# A nanobody against a charged helix and loop surface

This site posed a problem of mixed chemistry. On a bacterial protein containing a peptidoglycan binding-like domain, helical segments presented lysines among nonpolar side chains, while an adjoining loop interspersed aspartates with leucines. A nanobody had to accommodate both signs of charge and the hydrocarbon between them. All structures and binding effects described here were model predictions, and experiments might show otherwise.

Target sequence: MLLSLKQTLNQDSPADPNDVLQVKKALIKTGHYDLPDYGLTPYPDTILFTAIKNFQKDSGLKVNGIICPHGKTIAKLNEELNKENPGVKSPIIRCPQCGGPHGGSKGDLCPDCDAKS

Starting nanobody: QVQLVESVGGLVQPGDSLRLSCAASGPIDDDYLFAWFRQVPGKEREFVSHIYGRHNTRYADSVEGRFTISRDSAKRTVYLQMNTLAPEDTAAYYCAATDDLLGDLHLPEGYTSWGQGTLVTVSS

Folding the sequences together gives this model.
Amino acid sequence: MLLSLKQTLNQDSPADPNDVLQVKKALIKTGHYDLPDYGLTPYPDTILFTAIKNFQKDSGLKVNGIICPHGKTIAKLNEELNKENPGVKSPIIRCPQCGGPHGGSKGDLCPDCDAKS
Amino acid sequence: QVQLVESVGGLVQPGDSLRLSCAASGPIDDDYLFAWFRQVPGKEREFVSHIYGRHNTRYADSVEGRFTISRDSAKRTVYLQMNTLAPEDTAAYYCAATDDLLGDLHLPEGYTSWGQGTLVTVSS
Repeated sequence: MLLSLKQTLNQDSPADPNDVLQVKKALIKTGHYDLPDYGLTPYPDTILFTAIKNFQKDSGLKVNGIICPHGKTIAKLNEELNKENPGVKSPIIRCPQCGGPHGGSKGDLCPDCDAKS
Repeated sequence: QVQLVESVGGLVQPGDSLRLSCAASGPIDDDYLFAWFRQVPGKEREFVSHIYGRHNTRYADSVEGRFTISRDSAKRTVYLQMNTLAPEDTAAYYCAATDDLLGDLHLPEGYTSWGQGTLVTVSS
């Protein structure tokens, strides 16, 4: 799903709550923002802007903590989100013994079957 | 309305492994968070693990290091790999889902969809 912002997200101006939530979710998927134990909030916080800067740094972008609706940071975020959710179906890998799906390599036994063999 | 169906659980011995799967159907997108909970009769459902995206995972202290949650988005399937099972892991296991990350996701009330549950018994 493509990330789309209504307005520029920066530390010094009011933020749209939905924009904040979308950016937080995107940065969780890229590994730059942690999902809090007590849930997300739709409000900006210092940790969010640190996460934006860290993403920009890791991406070779200008490190300013700002995401413009049509800028390089949002484009790079959307590029990274496509890597996390590719549009191509993954092959189903099934245990040759029980037929159950598993995350292993083609031809591998699933953990249950492997443990018993 | 999202529907969740867990795989069949089982009866195993201490130290064994078991993998549960949860097939999801309905209007699911990539913003859904999936979780496993478990319930011992007479007790409240307790958080086991959740996953958001492919790699953002969290575990209850009692299972961390032994259980692994994973997800296959193409198949809309969530897995719980349970290793080094002990009698204390005996419970009904439930798959859960939500697209609302604003609540406390360690509590059952944070989830809008639930599977029917599957029993895992670890003999003593």

Numbering ran sequentially along each chain, without an antibody numbering scheme. Initially, CDR1 faced target Lys29, CDR2 reached from target Ile28 to Asp37, and CDR3 lay against the target loop around Leu40. Every replacement was made in the binder, and each candidate was compared with the parent sequence, the best design up to that point.

## Histidine 50 to phenylalanine, leucine 102 to phenylalanine

As a result of introducing Phe50 and Phe102, predicted affinity fell sharply. In CDR2, His50 had only grazed target Leu35, whereas Leu102 in CDR3 had packed against target Leu21, Thr41 and Pro42. The candidate had no reliable pose, so neither ring could be singled out, and the parent sequence stayed.

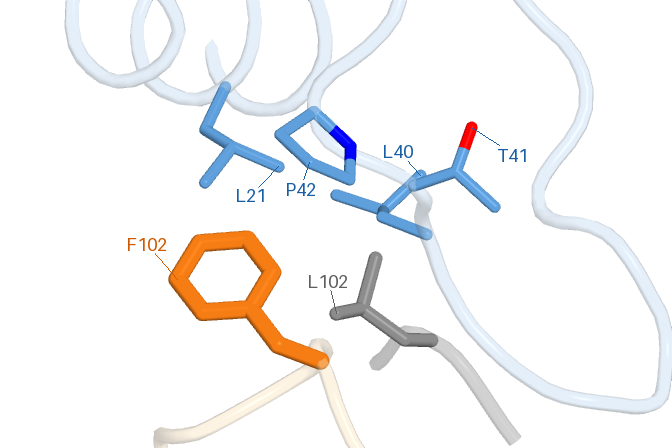
Leucine 102 to phenylalanine near target Leu21, Thr41 and Pro42, with the old side chain gray, the new one orange and target residues blue. Throughout, dashed lines are the polar contacts of just the one model drawn; some don't hold up in repeat predictions, and the text doesn't count them.

## Tyrosine 52 to proline, leucine 102 to tyrosine

With Pro52 and Tyr102, the affinity prediction was far lower. Tyr52 in CDR2 had rested on target Lys25, Ile28 and Lys29, a span that proline was probably too small to cover. Position 102 again carried a ring, however, and no dependable pose emerged to separate the effects. Both were discarded.

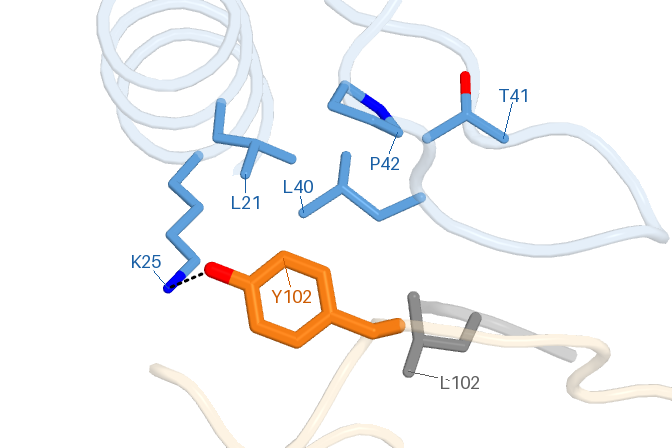
Leucine 102 to tyrosine near target Leu21, Thr41 and Pro42.

## Leucine 33 to tyrosine, leucine 101 to phenylalanine

The Tyr33 and Phe101 candidate behaved in the model as a severely compromised binder. Leu33 in CDR1 had scarcely reached target Leu35, while Leu101 in CDR3 had both packed against target Leu40 and formed a backbone hydrogen bond with it. The rings may have crowded this region, but their placement was uncertain. Neither was kept.

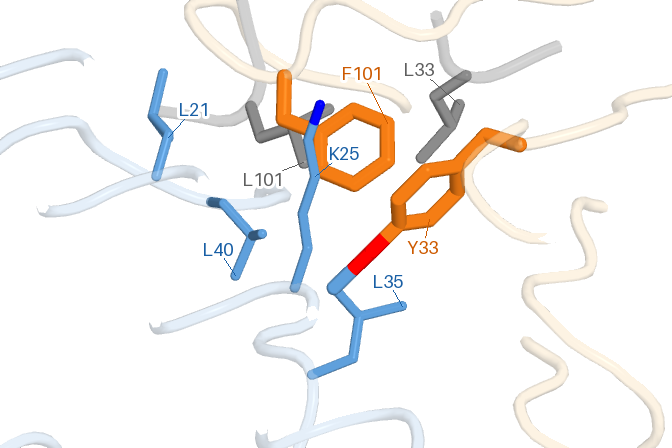
Leucine 33 to tyrosine and leucine 101 to phenylalanine near target Leu35 and Leu40.

## Leucine 102 to isoleucine, histidine 106 to arginine

After the change to Ile102 and Arg106, predicted affinity held roughly steady. Isoleucine retained target Leu21 but lost Thr41 and Pro42. In CDR3, Arg106 formed a salt bridge with target Asp37, where histidine had merely packed. Gain and loss may have cancelled, and the parent sequence stood.

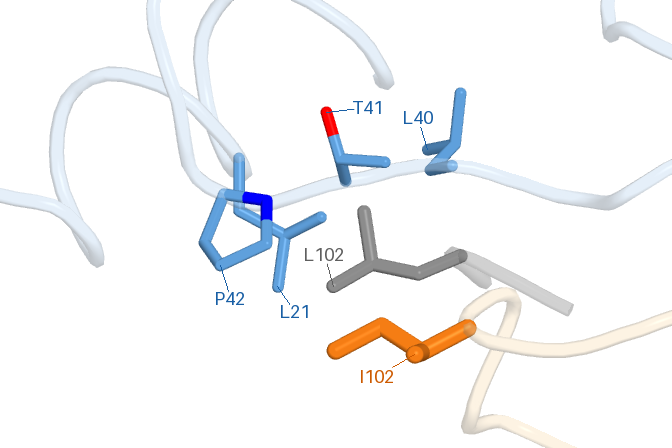
Leucine 102 to isoleucine near target Leu21, Thr41 and Pro42.

## Arginine 54 to tyrosine, leucine 102 to methionine

With Tyr54 and Met102, computed affinity rose. Arg54 in CDR2 had barely met target Glu84, but tyrosine hydrogen-bonded to that residue's backbone and packed along target Glu84, Asn85 and Pro86. Flexible Met102 kept target Leu21 and Pro42. The pose shifted, costing binder Asp30 its contacts with target Met1 and Asn85. The ring's broader footprint plausibly helped, though it was not tested alone. This candidate became the parent sequence.

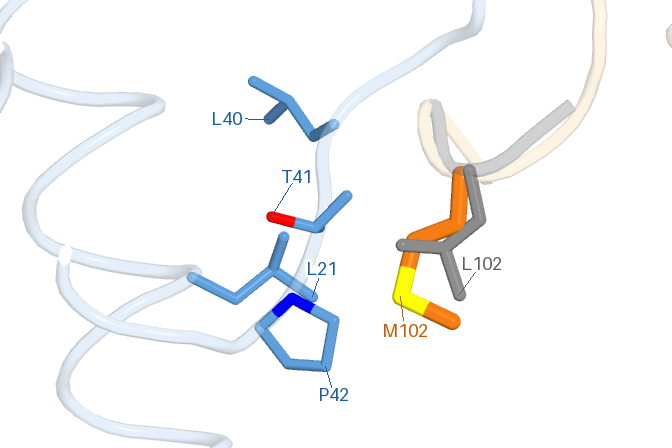
Leucine 102 to methionine near target Leu21, Thr41 and Pro42.

## Leucine 101 to asparagine, leucine 105 to glutamate

The Asn101 and Glu105 candidate was modelled as a much poorer binder, without a trustworthy pose. Leu101 had been packing against target Lys25, Leu35 and Leu40, and Leu105 in CDR3 had brushed target Leu35. Polar groups, costly to strip of water, probably suited these leucines badly. Both replacements were dropped.

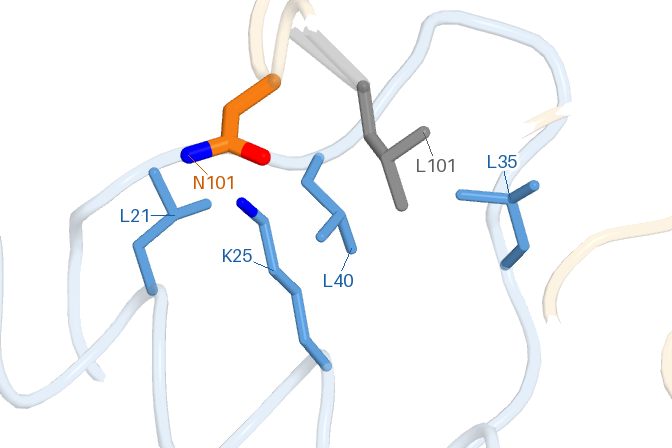
Leucine 101 to asparagine, superposed on the parent pose, near target Lys25, Leu35 and Leu40.

## Histidine 55 to phenylalanine, leucine 101 to lysine

As a result of Phe55 and Lys101, predicted affinity dropped steeply. In CDR2, Phe55 exchanged histidine's hydrogen bond to the target Pro86 backbone for packing on target Val88, Lys89, Ser90 and Ile92. Lys101 preserved the backbone bond and leucine contacts but brought positive charge close to target Lys25. Repulsion was a plausible cause, even though binder Asp31 gained a salt bridge to that lysine. Neither replacement was retained.

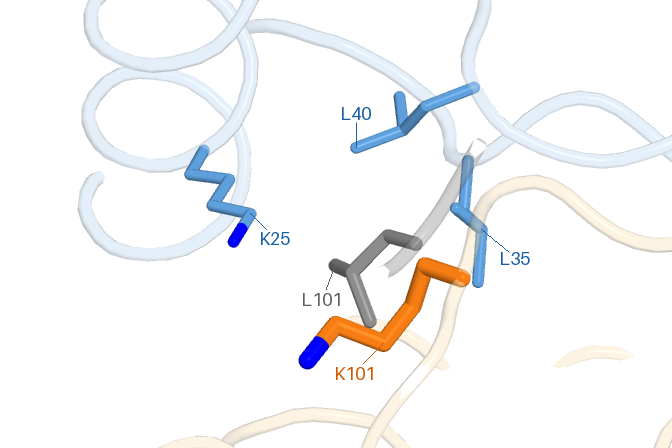
Leucine 101 to lysine near target Lys25, Leu35 and Leu40.

## Aspartate 104 to tyrosine, histidine 106 to leucine

With Tyr104 and Leu106 in CDR3, the affinity prediction went up. Asp104 had by then only skimmed target Asp37 and Tyr38, whereas tyrosine packed on both. Leu106 maintained contact with target Asp37. In the shifted pose, binder Leu105 gained a backbone hydrogen bond with target Asp37 and packing on Gly39, while binder Arg58 lost its bond to the target Leu35 backbone. Exchanging an acid for a ring beside a target acid may have helped. Both replacements entered the parent sequence.

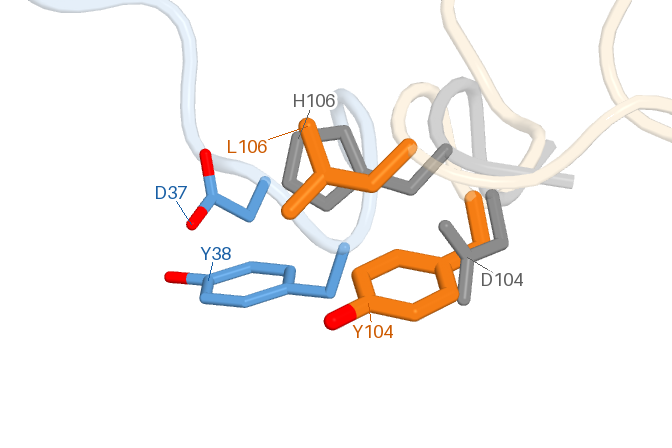
Aspartate 104 to tyrosine and histidine 106 to leucine beside target Asp37 and Tyr38.

## Asparagine 56 to tyrosine, methionine 102 to tryptophan

The Tyr56 and Trp102 candidate behaved computationally as a far weaker binder. In CDR2, Tyr56 kept asparagine's contact with target Ile28 and added packing and hydrogen bonds at target Asp34 and Leu35. Trp102, however, left target Leu21 for Thr41, Pro42 and Tyr43. The pose moved, and binder Asp30 lost its backbone bond to target Lys29. Bulk at 102 may have displaced the binder, and the pair was set aside.

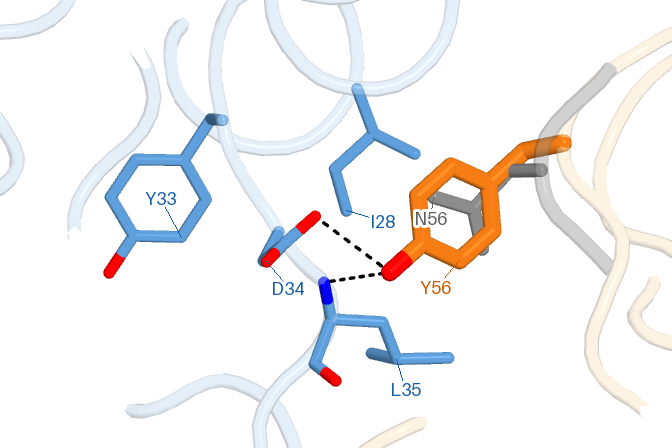
Asparagine 56 to tyrosine near target Ile28, Asp34 and Leu35.

## Tyrosine 52 to phenylalanine, arginine 58 to tyrosine

Following the change to Phe52 and Tyr58, predicted affinity decreased. Phe52 preserved the packing on target Lys25, Ile28 and Lys29. Tyr58 in CDR2 hardly reached target Asp37, with which arginine had formed a salt bridge, and binder Leu105 lost target Gly39. The missing charge pair seemed the likelier cause. The parent sequence remained.

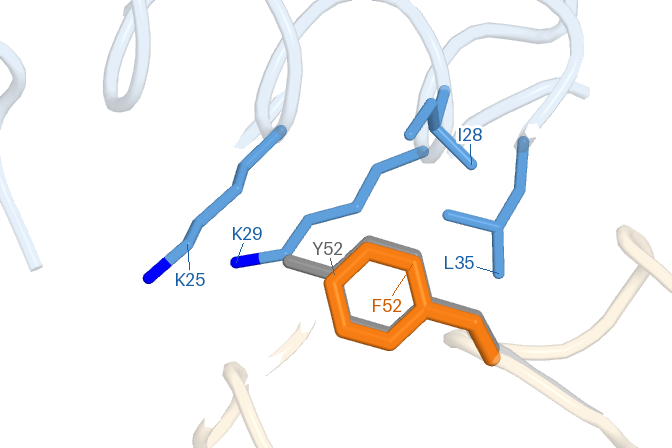
Tyrosine 52 to phenylalanine near target Lys25, Ile28 and Lys29.

## Histidine 50 to phenylalanine, leucine 106 to methionine

With Phe50 and Met106, computed affinity was far down. Phe50 now packed on target Leu35, while binder Leu101 lost that contact, and Met106 still met target Asp37. Binder Arg58 regained its bond to the target Leu35 backbone, and binder Met102 reached target Leu40. These contacts did not readily explain so large a fall, although both candidates carrying Phe50 fared badly. Neither replacement was kept.

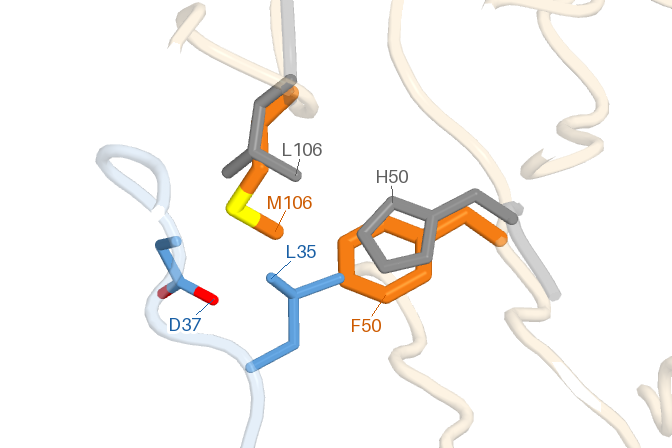
Histidine 50 to phenylalanine and leucine 106 to methionine near target Leu35 and Asp37.

## Asparagine 56 to alanine, glycine 103 to tyrosine

The Ala56 and Tyr103 candidate was predicted to bind about as well as the parent sequence, which stayed. Alanine nearly lost target Ile28, while position 103 in CDR3 went from glancing contacts to a backbone hydrogen bond with target Gly39. As the pose shifted, binder Asp31 paired with target Lys25 and binder Leu105 left target Gly39. The exchanges apparently balanced.

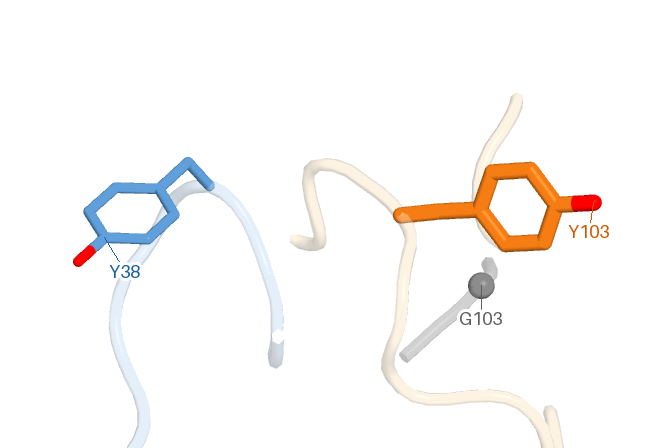
Glycine 103 to tyrosine beside target Tyr38.

## Aspartate 30 to serine, leucine 106 to tyrosine

As a result of Ser30 and Tyr106, predicted affinity declined. In CDR1, serine kept the backbone bond to target Lys29 but substituted a hydrogen bond for aspartate's salt bridge. Tyr106 added a hydrogen bond to target Asp37. The pose shifted, restoring binder Arg58's bond to target Leu35 but detaching binder Leu105 from target Leu35, Asp37 and Gly39. Either loss could have mattered, and the candidate was dropped.

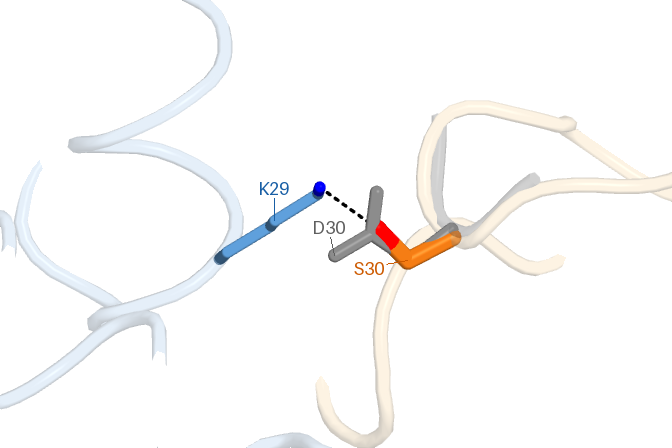
Aspartate 30 to serine beside target Lys29, with the old binder superposed on the new pose.

## Aspartate 30 to tryptophan, aspartate 31 to tryptophan

With Trp30 and Trp31 in CDR1, the affinity prediction plunged. In an altered pose, Trp30 packed on target Ala26, Lys29 and Leu81 and bonded to the Met1 backbone, while Trp31 covered target Met1, Leu3, Gln22 and Lys25. Both salt bridges to target Lys29 disappeared, suggesting that added surface could not substitute for complementary charge. The aspartates stayed.

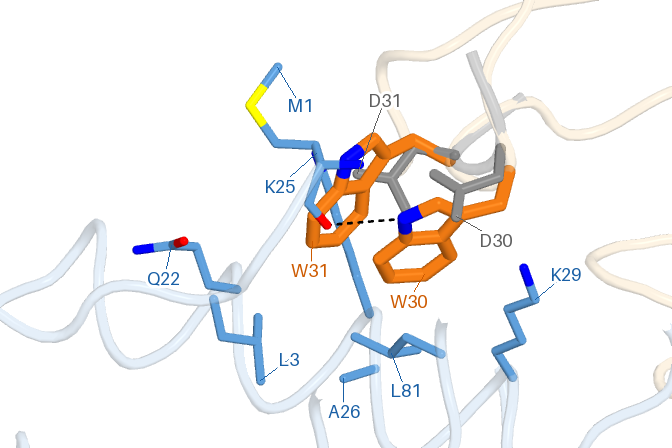
Aspartates 30 and 31 to tryptophan near target Met1, Lys25 and Lys29, with the old binder superposed on the new pose.

## Aspartate 31 to glutamine, arginine 58 to histidine

The Gln31 and His58 candidate behaved in the model as a weaker binder. The original residues had formed salt bridges with target Lys29 and Asp37, respectively, but their successors made only marginal contact, and the pose moved. Charge pairing again appeared important, though the two losses could not be weighed separately. The parent sequence was unchanged.

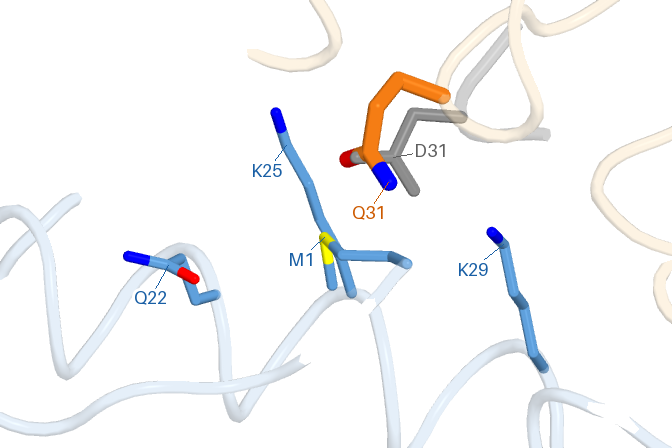
Aspartate 31 to glutamine near target Lys25 and Lys29.

## Tyrosine 52 to arginine, leucine 106 to arginine

After introduction of Arg52 and Arg106, predicted affinity fell heavily, and no credible pose was found. Leu106 had packed on target Asp37, and Tyr52 had lain against target Lys25, Ile28 and Lys29. Since Arg106 had been tolerated in an earlier background, suspicion fell on losing the ring and placing a cation beside two lysines. Both were discarded.

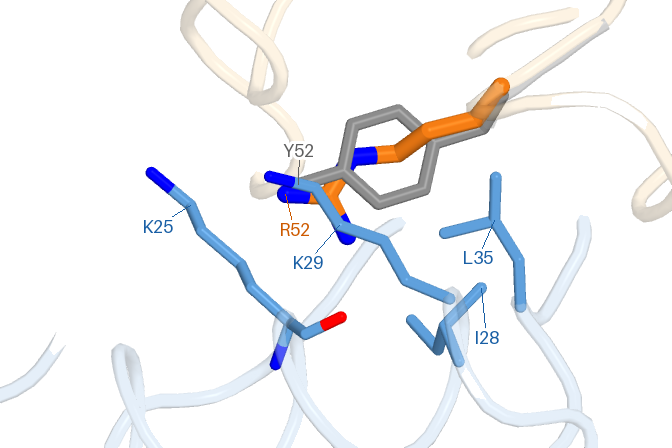
Tyrosine 52 to arginine, superposed on the parent pose, near target Lys25, Ile28 and Lys29.

## Histidine 55 to threonine, leucine 107 to alanine

With Thr55 and Ala107, computed affinity increased. His55 no longer had a steady contact in this parent sequence, whereas compact threonine packed on target Gly87 and Val88. Position 107 in CDR3 made no lasting contact before or after. The new packing offered the simplest explanation, although an indirect effect of alanine remained possible. Both were carried forward.

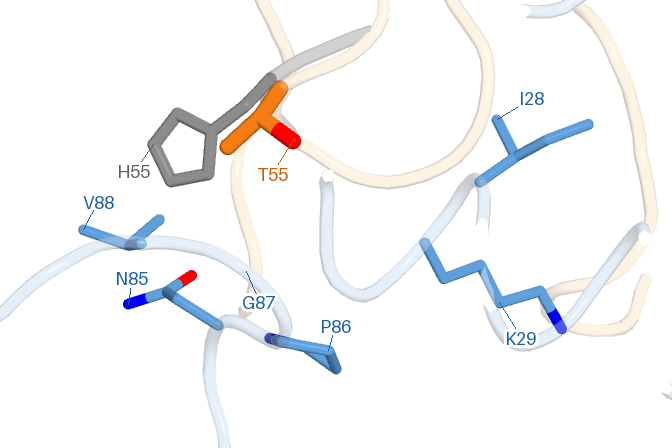
Histidine 55 to threonine near target Pro86, Gly87 and Val88.

## What the predictions favored at this site

That last candidate was the best overall, predicted to bind far better than the starting nanobody through a confidently modelled interface. It carried Tyr54, Thr55, Met102, Tyr104, Leu106 and Ala107.

Final nanobody: QVQLVESVGGLVQPGDSLRLSCAASGPIDDDYLFAWFRQVPGKEREFVSHIYGYTNTRYADSVEGRFTISRDSAKRTVYLQMNTLAPEDTAAYYCAATDDLMGYLLAPEGYTSWGQGTLVTVSS

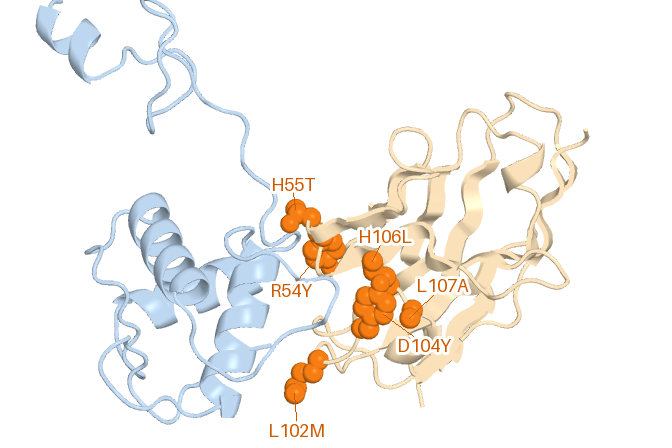
The final complex, with the target pale blue, the binder pale orange and side chains differing from the start as orange spheres.

Because replacements came in pairs, individual preferences remained inferences. The predictions favored acids at binder positions 30 and 31 against target Lys29, and arginine at 58 against target Asp37. Between these charges, they favored an aromatic ring at 52 over target Lys25, Ile28 and Lys29. Binder Tyr54 and Thr55 covered the target loop from Asn85 to Val88, supported by a hydrogen bond from framework Ser73 to target Asn85.

In CDR3, the predictions favored leucine at 101 against target Leu35 and Leu40, an aliphatic chain at 102 against target Leu21, and Tyr104 with Leu106 around target Asp37 and Tyr38. Binder residues 101, 103 and 105 secured this loop through backbone hydrogen bonds. The changes to avoid were rings at 50 or 102, polar or aromatic replacements at 101, positive charge near the target's lysines, and giving up established salt bridges for extra packing.